# Fitting a nanobody to ribosomal protein bS18

Greasy side chains favor being buried, while charged groups and backbone atoms resist giving up their water unless they get a partner in return. This site on bS18, a small ribosomal subunit protein from the Terrabacteria group of bacteria, mixes both kinds of chemistry across helices and loops, and a nanobody has to satisfy them together. Every structure and outcome here is a computed prediction, untested by experiment.

The target: MNNKNTNNRKGRGNKKCFFKENKFEYIDYKNVELLSRFVSNSNGKILPTRITGTSAKWQRKLATAIKRSREMGLMPYYTR

The starting nanobody: EVQLVESGGGLVQAGGSLRLSCVASGITISNNLLAWYRQPPGNERDWVATIRGGNPFYADSVKGRFTVSRDNAKNTLYLQMNSLEPEDTATYYCWDQNDRIWGQGTLVTVSS

Predicted complex (target, then binder):
Amino acid sequence: MNNKNTNNRKGRGNKKCFFKENKFEYIDYKNVELLSRFVSNSNGKILPTRITGTSAKWQRKLATAIKRSREMGLMPYYTR
Amino acid sequence: EVQLVESGGGLVQAGGSLRLSCVASGITISNNLLAWYRQPPGNERDWVATIRGGNPFYADSVKGRFTVSRDNAKNTLYLQMNSLEPEDTATYYCWDQNDRIWGQGTLVTVSS
Repeated sequence: MNNKNTNNRKGRGNKKCFFKENKFEYIDYKNVELLSRFVSNSNGKILPTRITGTSAKWQRKLATAIKRSREMGLMPYYTR
Repeated sequence: EVQLVESGGGLVQAGGSLRLSCVASGITISNNLLAWYRQPPGNERDWVATIRGGNPFYADSVKGRFTVSRDNAKNTLYLQMNSLEPEDTATYYCWDQNDRIWGQGTLVTVSS
């Protein structure tokens, strides 16, 4: 089930944007499971595009959604 | 061992209602962030609803039709689904963020 989790961290060489491949129209800040795939477990920082393959457009949308999720108390600033 | 078990799925006509249950064992869910997801045939898992404390949140596609709730005494998460549409056909999963675990899923089929 969570194989995507590992693939996202190792998508550097392939550069396939998860959001484009899955035809996303927006990123919902309330979807904590999805957002958590793009945040480092060790320091809580958003994983960089070179690691995830996320396009520049979607990286900005992702950052906004994560910020909103944390402000609403849904997503912690540190995931462990 | 922590486990989540969904039930209550089945075949229902469009416009109908169904209530799903997710019973947790091995944990107490009273303060956890819990969510419902659904996976339509041939598609990725989509977020449906989240509950944290007493605060529910809904995907736009289900807002006004679905209600998420929790019964702490029964250690159970519920999803009340009203005004069902064929597009709601999916396997429904519950998810616990605190333990990062999924249930096994319950199939909901909405016929026209």

Residues are numbered sequentially along each chain, not by an antibody scheme. Each trial alters the best design so far, called the reference, and is compared with it.

1. What happens with R to K at position 52 and N to R at position 55, both in the nanobody's CDR2 loop? R52 rests against the target's G73 and hydrogen bonds to its backbone, while N55 has no steady contact. Predicted affinity is higher, and this becomes the reference. K52 retains the G73 contacts and also reaches the target's L74, while R55 grazes its M72. Lysine may fit this spot more neatly, but the swaps come together, so neither can claim the gain.

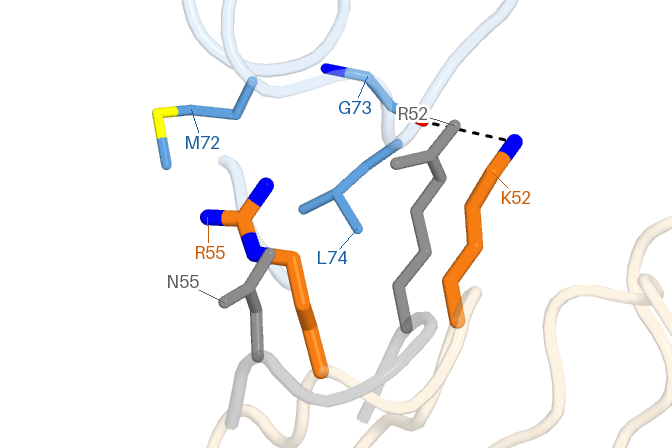
R to K at 52 and N to R at 55 near target M72, G73 and L74, with old side chains gray, new ones orange and target residues blue. In every panel, a dashed line is a polar contact in that particular model; the discussion ignores those that don't recur across predictions.

2. How does L to A at position 33 fare? This CDR1 leucine lies against the target's V32 and L74. The swap is predicted to be harmful, and the reference stands. The variant has no reliable placement on the target, probably because alanine's methyl group is too small to cover these hydrophobic residues.

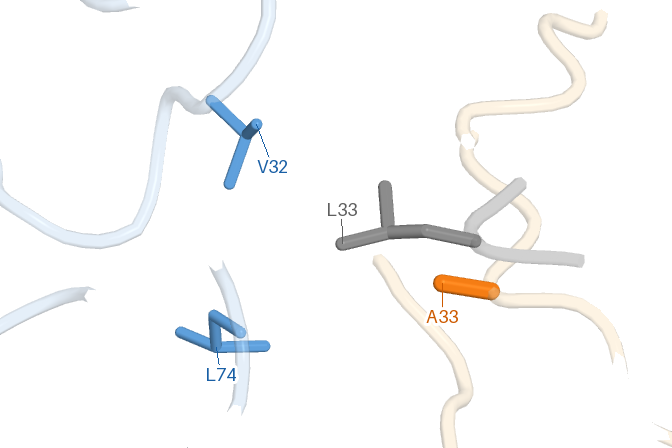
L to A at 33, beside target V32 and L74.

3. What about K to R at position 52 with F to L at position 57? K52 touches the target's G73 and L74, and F57, also in CDR2, leans on its K30 and L74. The predicted effect is negative, so both swaps are dropped. No convincing bound arrangement emerges. Since the starting design docks with R52, suspicion falls on the loss of the broad aromatic ring, though that swap is not isolated.

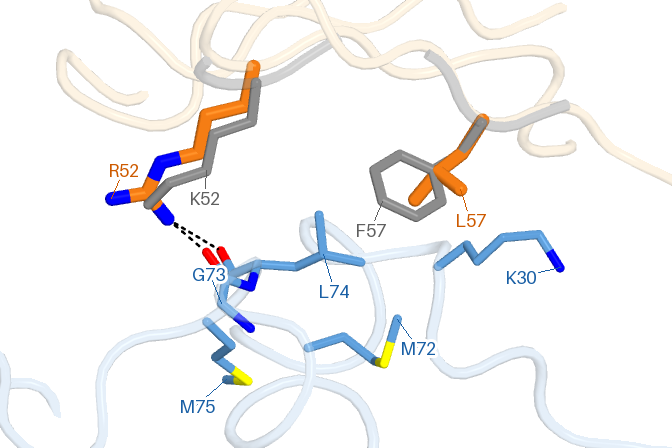
K to R at 52 and F to L at 57, with target K30, M72, G73, L74 and M75.

4. What comes of G to S at position 54 in CDR2 and N to R at position 98 in CDR3? Neither old residue touches the target consistently. The pair is predicted to be helpful and is carried forward. The new residues make no steady contact either, but their neighbors change. R55 now hydrogen bonds to the backbone of the target's M72, Q97 bonds to that of L74, and W95 meets V32. K52 stops packing against G73 and L74 but keeps its hydrogen bond. One or both swaps may reposition the loops.

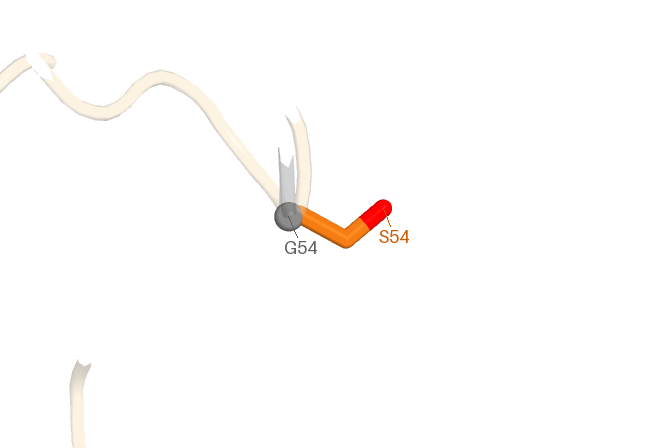
G to S at 54, with no target residue near enough to draw.

5. How does the design respond to K to L at position 52 and R to L at position 55? The old side chains hydrogen bond to the target's backbone at G73 and M72, respectively. Predicted affinity is much lower, and the reference is unchanged. The complex can no longer be modelled with confidence. Leucine's side chain cannot donate hydrogen bonds, so the pair likely leaves backbone oxygens without partners.

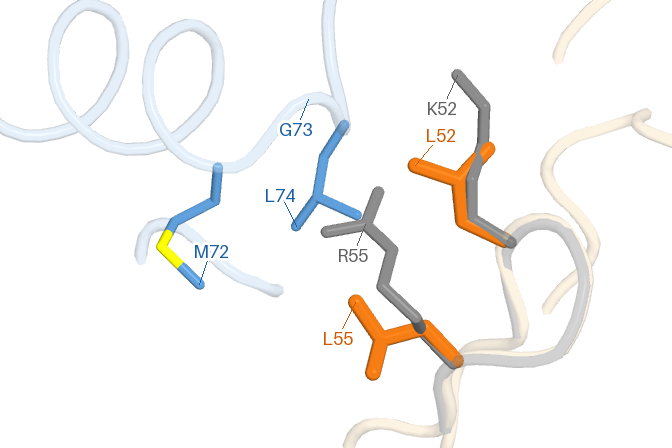
K to L at 52 and R to L at 55, overlaid on the earlier design's pose by target M72, G73 and L74.

6. What does F to Y at position 57 do? The phenylalanine sits against the target's K30 and L74. The predicted effect is negative, and F57 stays. Tyrosine touches the same residues, but R55 loses its bond to the target's M72. The added hydroxyl may be awkward to accommodate here.

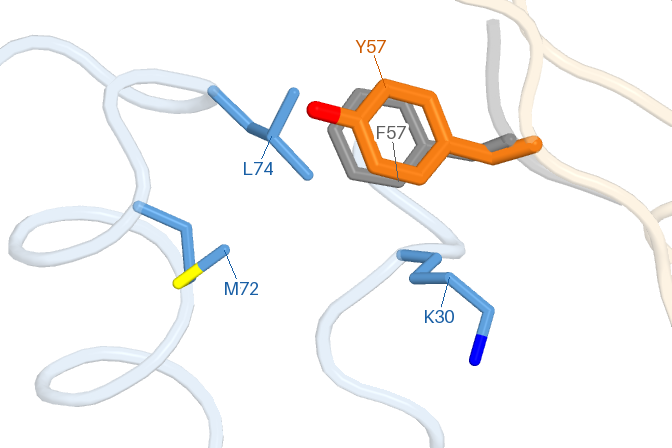
F to Y at 57, near target K30, M72 and L74.

7. Does shape matter in L to I at position 33? Leucine spans the target's V32 and L74, and isoleucine is its isomer. Predicted affinity falls, so leucine is retained. I33 reaches L74 but misses V32, and the R55 bond to M72 disappears. Fresh packing, by K52 on the target's G73 and L74 and by F57 on M72, evidently does not compensate. Together with the alanine result, this suggests that leucine's reach matters.

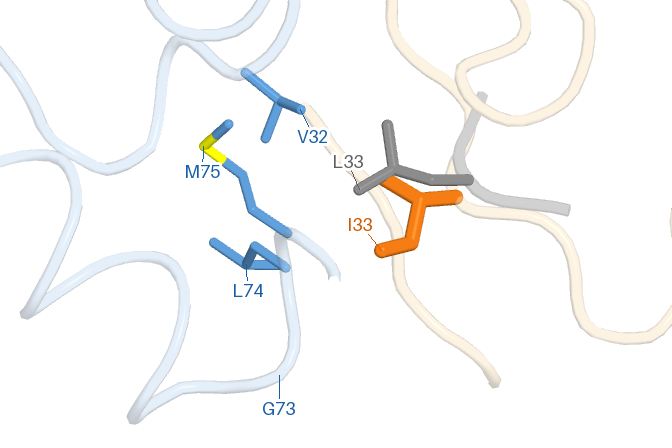
L to I at 33, among target V32, G73, L74 and M75.

8. What follows from P to I at position 56? This CDR2 proline has no steady contact with the target. The predicted effect is positive, making this the new reference. Isoleucine has none either, so contacts do not explain the gain. Removing proline's backbone constraint may let the loop settle more comfortably.

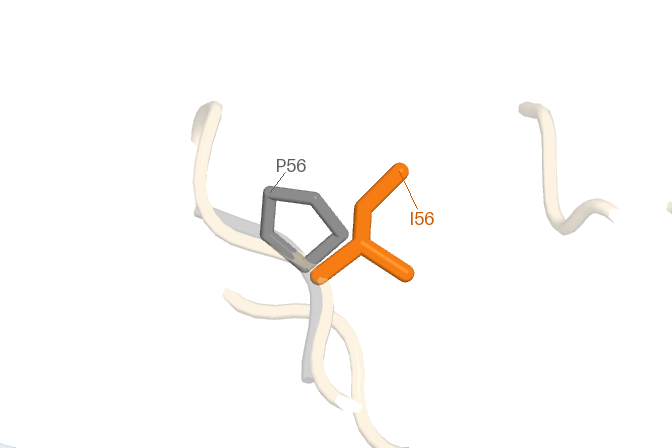
P to I at 56, with no target residue close enough to show.

9. How do R to F at position 55 and Q to Y at position 97 work out? R55 bonds to the backbone of the target's M72, while Q97, in CDR3, bonds to that of L74 and touches V32. The pair is predicted to be very harmful and is discarded. F55 finds no steady contact. Y97 spreads over the target's V32, S36, M75 and P76, and K52 gains packing and a backbone bond at L74. Both replaced residues lose their hydrogen bonds, however, which plausibly outweighs the added contact.

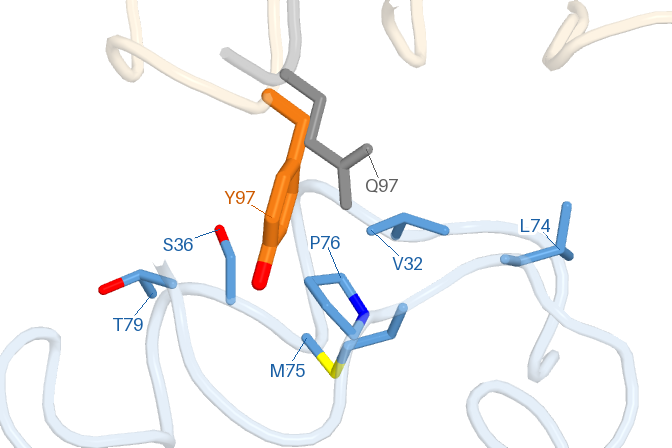
Q to Y at 97, with target V32, S36, L74, M75, P76 and T79.

10. What results from combining L to A at position 33 with R to K at position 55? L33 covers the target's V32 and L74, and R55 bonds to its M72 backbone. Predicted affinity drops sharply, and neither swap is kept. The variant's placement is uncertain. Alanine alone has that effect in trial 2, so this says little about lysine at 55.

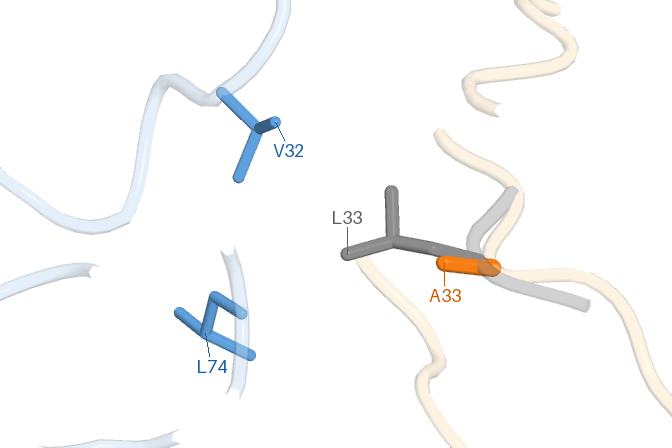
L to A at 33, overlaid on the earlier design's pose beside target V32 and L74.

11. What about K to S at position 52 alongside F to Y at position 57? K52 bonds to the target's G73 backbone, and F57 contacts its K30 and L74. The predicted effect is negative, leaving the reference in place. Y57 preserves the ring's contacts, but S52 only brushes L74 and seems too short to bond to G73. Tyrosine is unfavorable alone in trial 6, so serine's share is unclear.

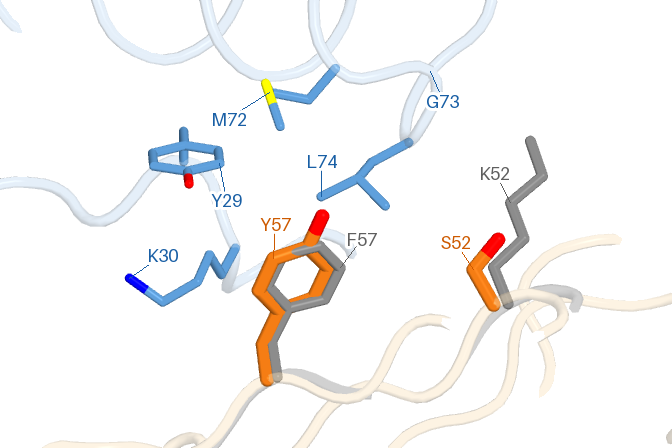
K to S at 52 and F to Y at 57, with target Y29, K30, M72, G73 and L74.

12. Does N to Y at position 32 make a difference? This CDR1 asparagine has no lasting contact with the target. The swap is predicted to be harmless, with about the same outcome as the reference, and is not adopted. Tyrosine also stays clear of the target, which probably explains the indifference.

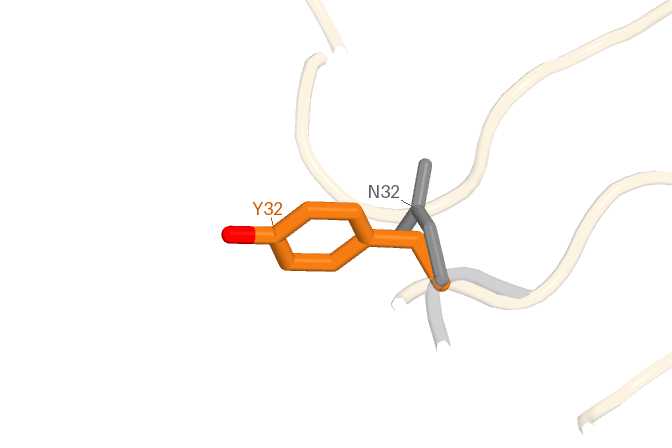
N to Y at 32, with no target residue near enough to draw.

13. What does R to G at position 55 do by itself? The arginine hydrogen bonds to the target's M72 backbone. Predicted affinity is lower, and R55 remains. Glycine makes no steady contact, although K52 regains packing on the target's L74. This single swap supports a role for arginine's bond, though glycine may also loosen the loop.

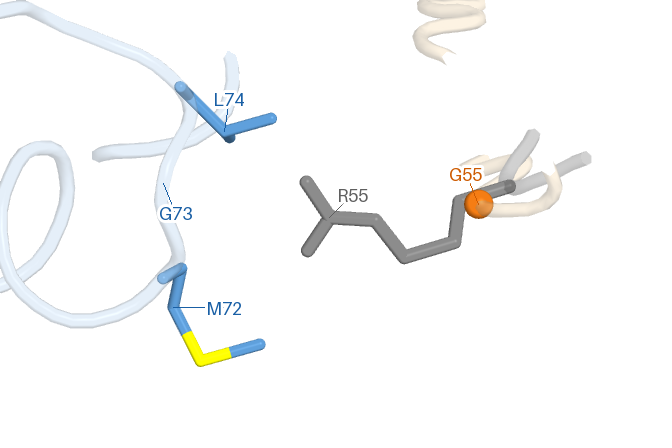
R to G at 55, near target M72, G73 and L74.

14. How does R to A at position 55 fare with R to Y at position 100? R55 bonds to the target's M72 backbone, and R100, in CDR3, hydrogen bonds to its N41. The pair is predicted to be harmful and is set aside. A55 loses steady contact, and Y100 merely skims the target's S36 and N41. Either lost bond could contribute.

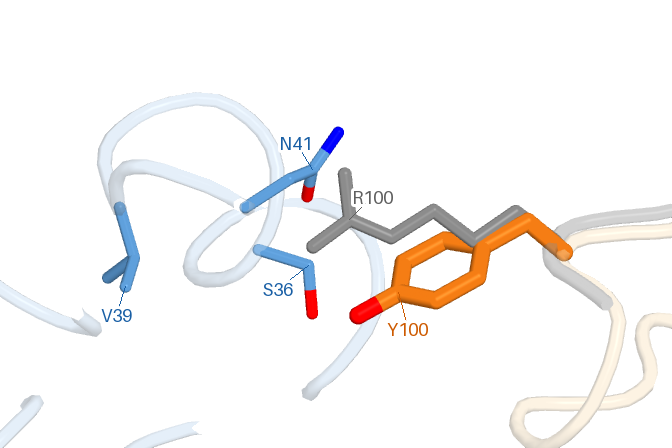
R to Y at 100, with target S36, V39 and N41.

15. What happens with Y to S at position 58? This CDR2 tyrosine makes only glancing contact with the target's K30. The predicted effect is negative, so tyrosine stays. Serine grazes K30 too, leaving the result unexplained by contacts.

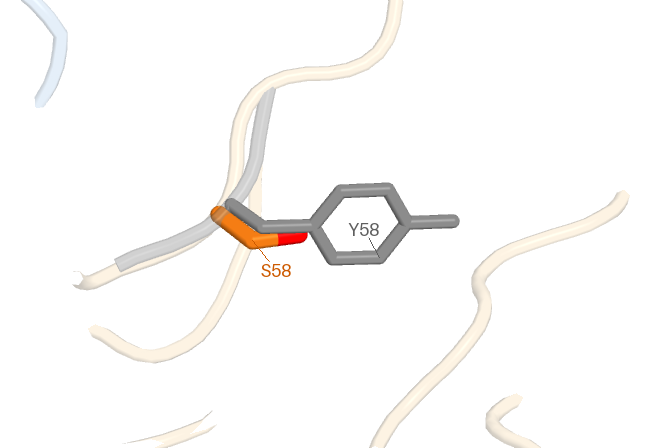
Y to S at 58, with no target residue close enough to show.

16. And how does Y to H at position 58 compare? The swap puts a smaller, more polar ring in place of the tyrosine that brushes the target's K30. Predicted affinity is lower, and the reference holds. Histidine makes the same faint contact. Both results at 58 suggest that tyrosine may support the nanobody's own structure.

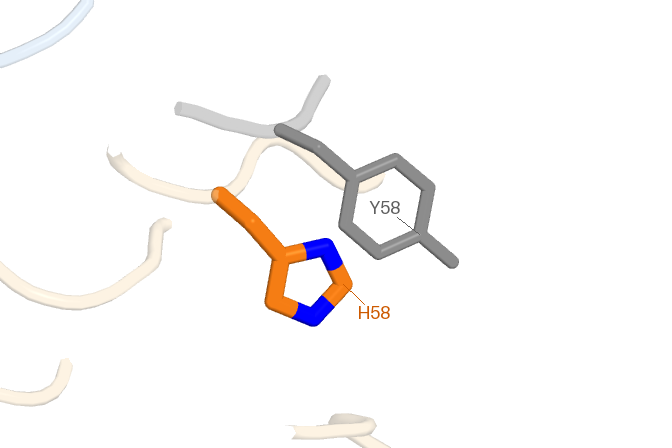
Y to H at 58, with no target residue near enough to draw.

The best design overall comes from trial 8. It carries R to K at 52, G to S at 54, N to R at 55, P to I at 56 and N to R at 98. Its predicted affinity is much higher than the start's, though the modelled interface is only moderately confident.

The final nanobody: EVQLVESGGGLVQAGGSLRLSCVASGITISNNLLAWYRQPPGNERDWVATIKGSRIFYADSVKGRFTVSRDNAKNTLYLQMNSLEPEDTATYYCWDQRDRIWGQGTLVTVSS

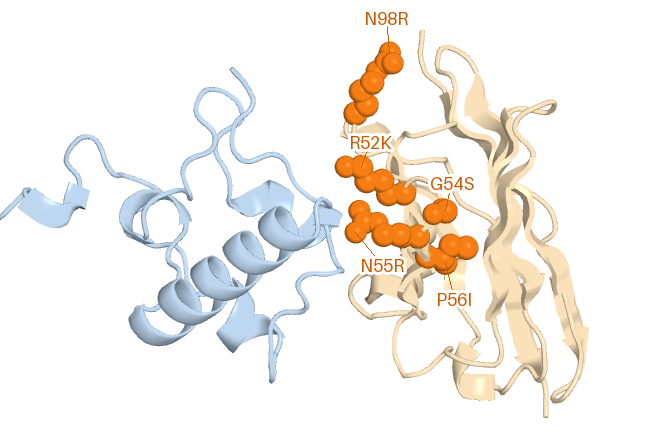
The whole final complex, with the target pale blue, the nanobody pale orange and side chains that differ from the start as orange spheres.

So what does this target want? The predictions favor hydrophobic cover beside long hydrogen bond donors. Leucine at nanobody position 33 spans the target's V32 and L74, and phenylalanine at 57 lies against its K30 and L74. The nanobody's K52, R55 and Q97 reach the target's backbone at G73, M72 and L74, respectively, and R100 bonds to N41. Among those donors, only R55 is tested by a lone swap.

The nanobody's Y37, W47, T50, W95 and W102 complete the interface along the target's K30 to E33, but are never varied. At the margins, the predictions favor isoleucine over proline at 56, tyrosine at 58, and S54 with R98 as a pair. They disfavor shrinking or rebranching L33, adding a hydroxyl to F57, and trading the long donors for short, greasy or aromatic side chains, even when the replacement touches more of the target.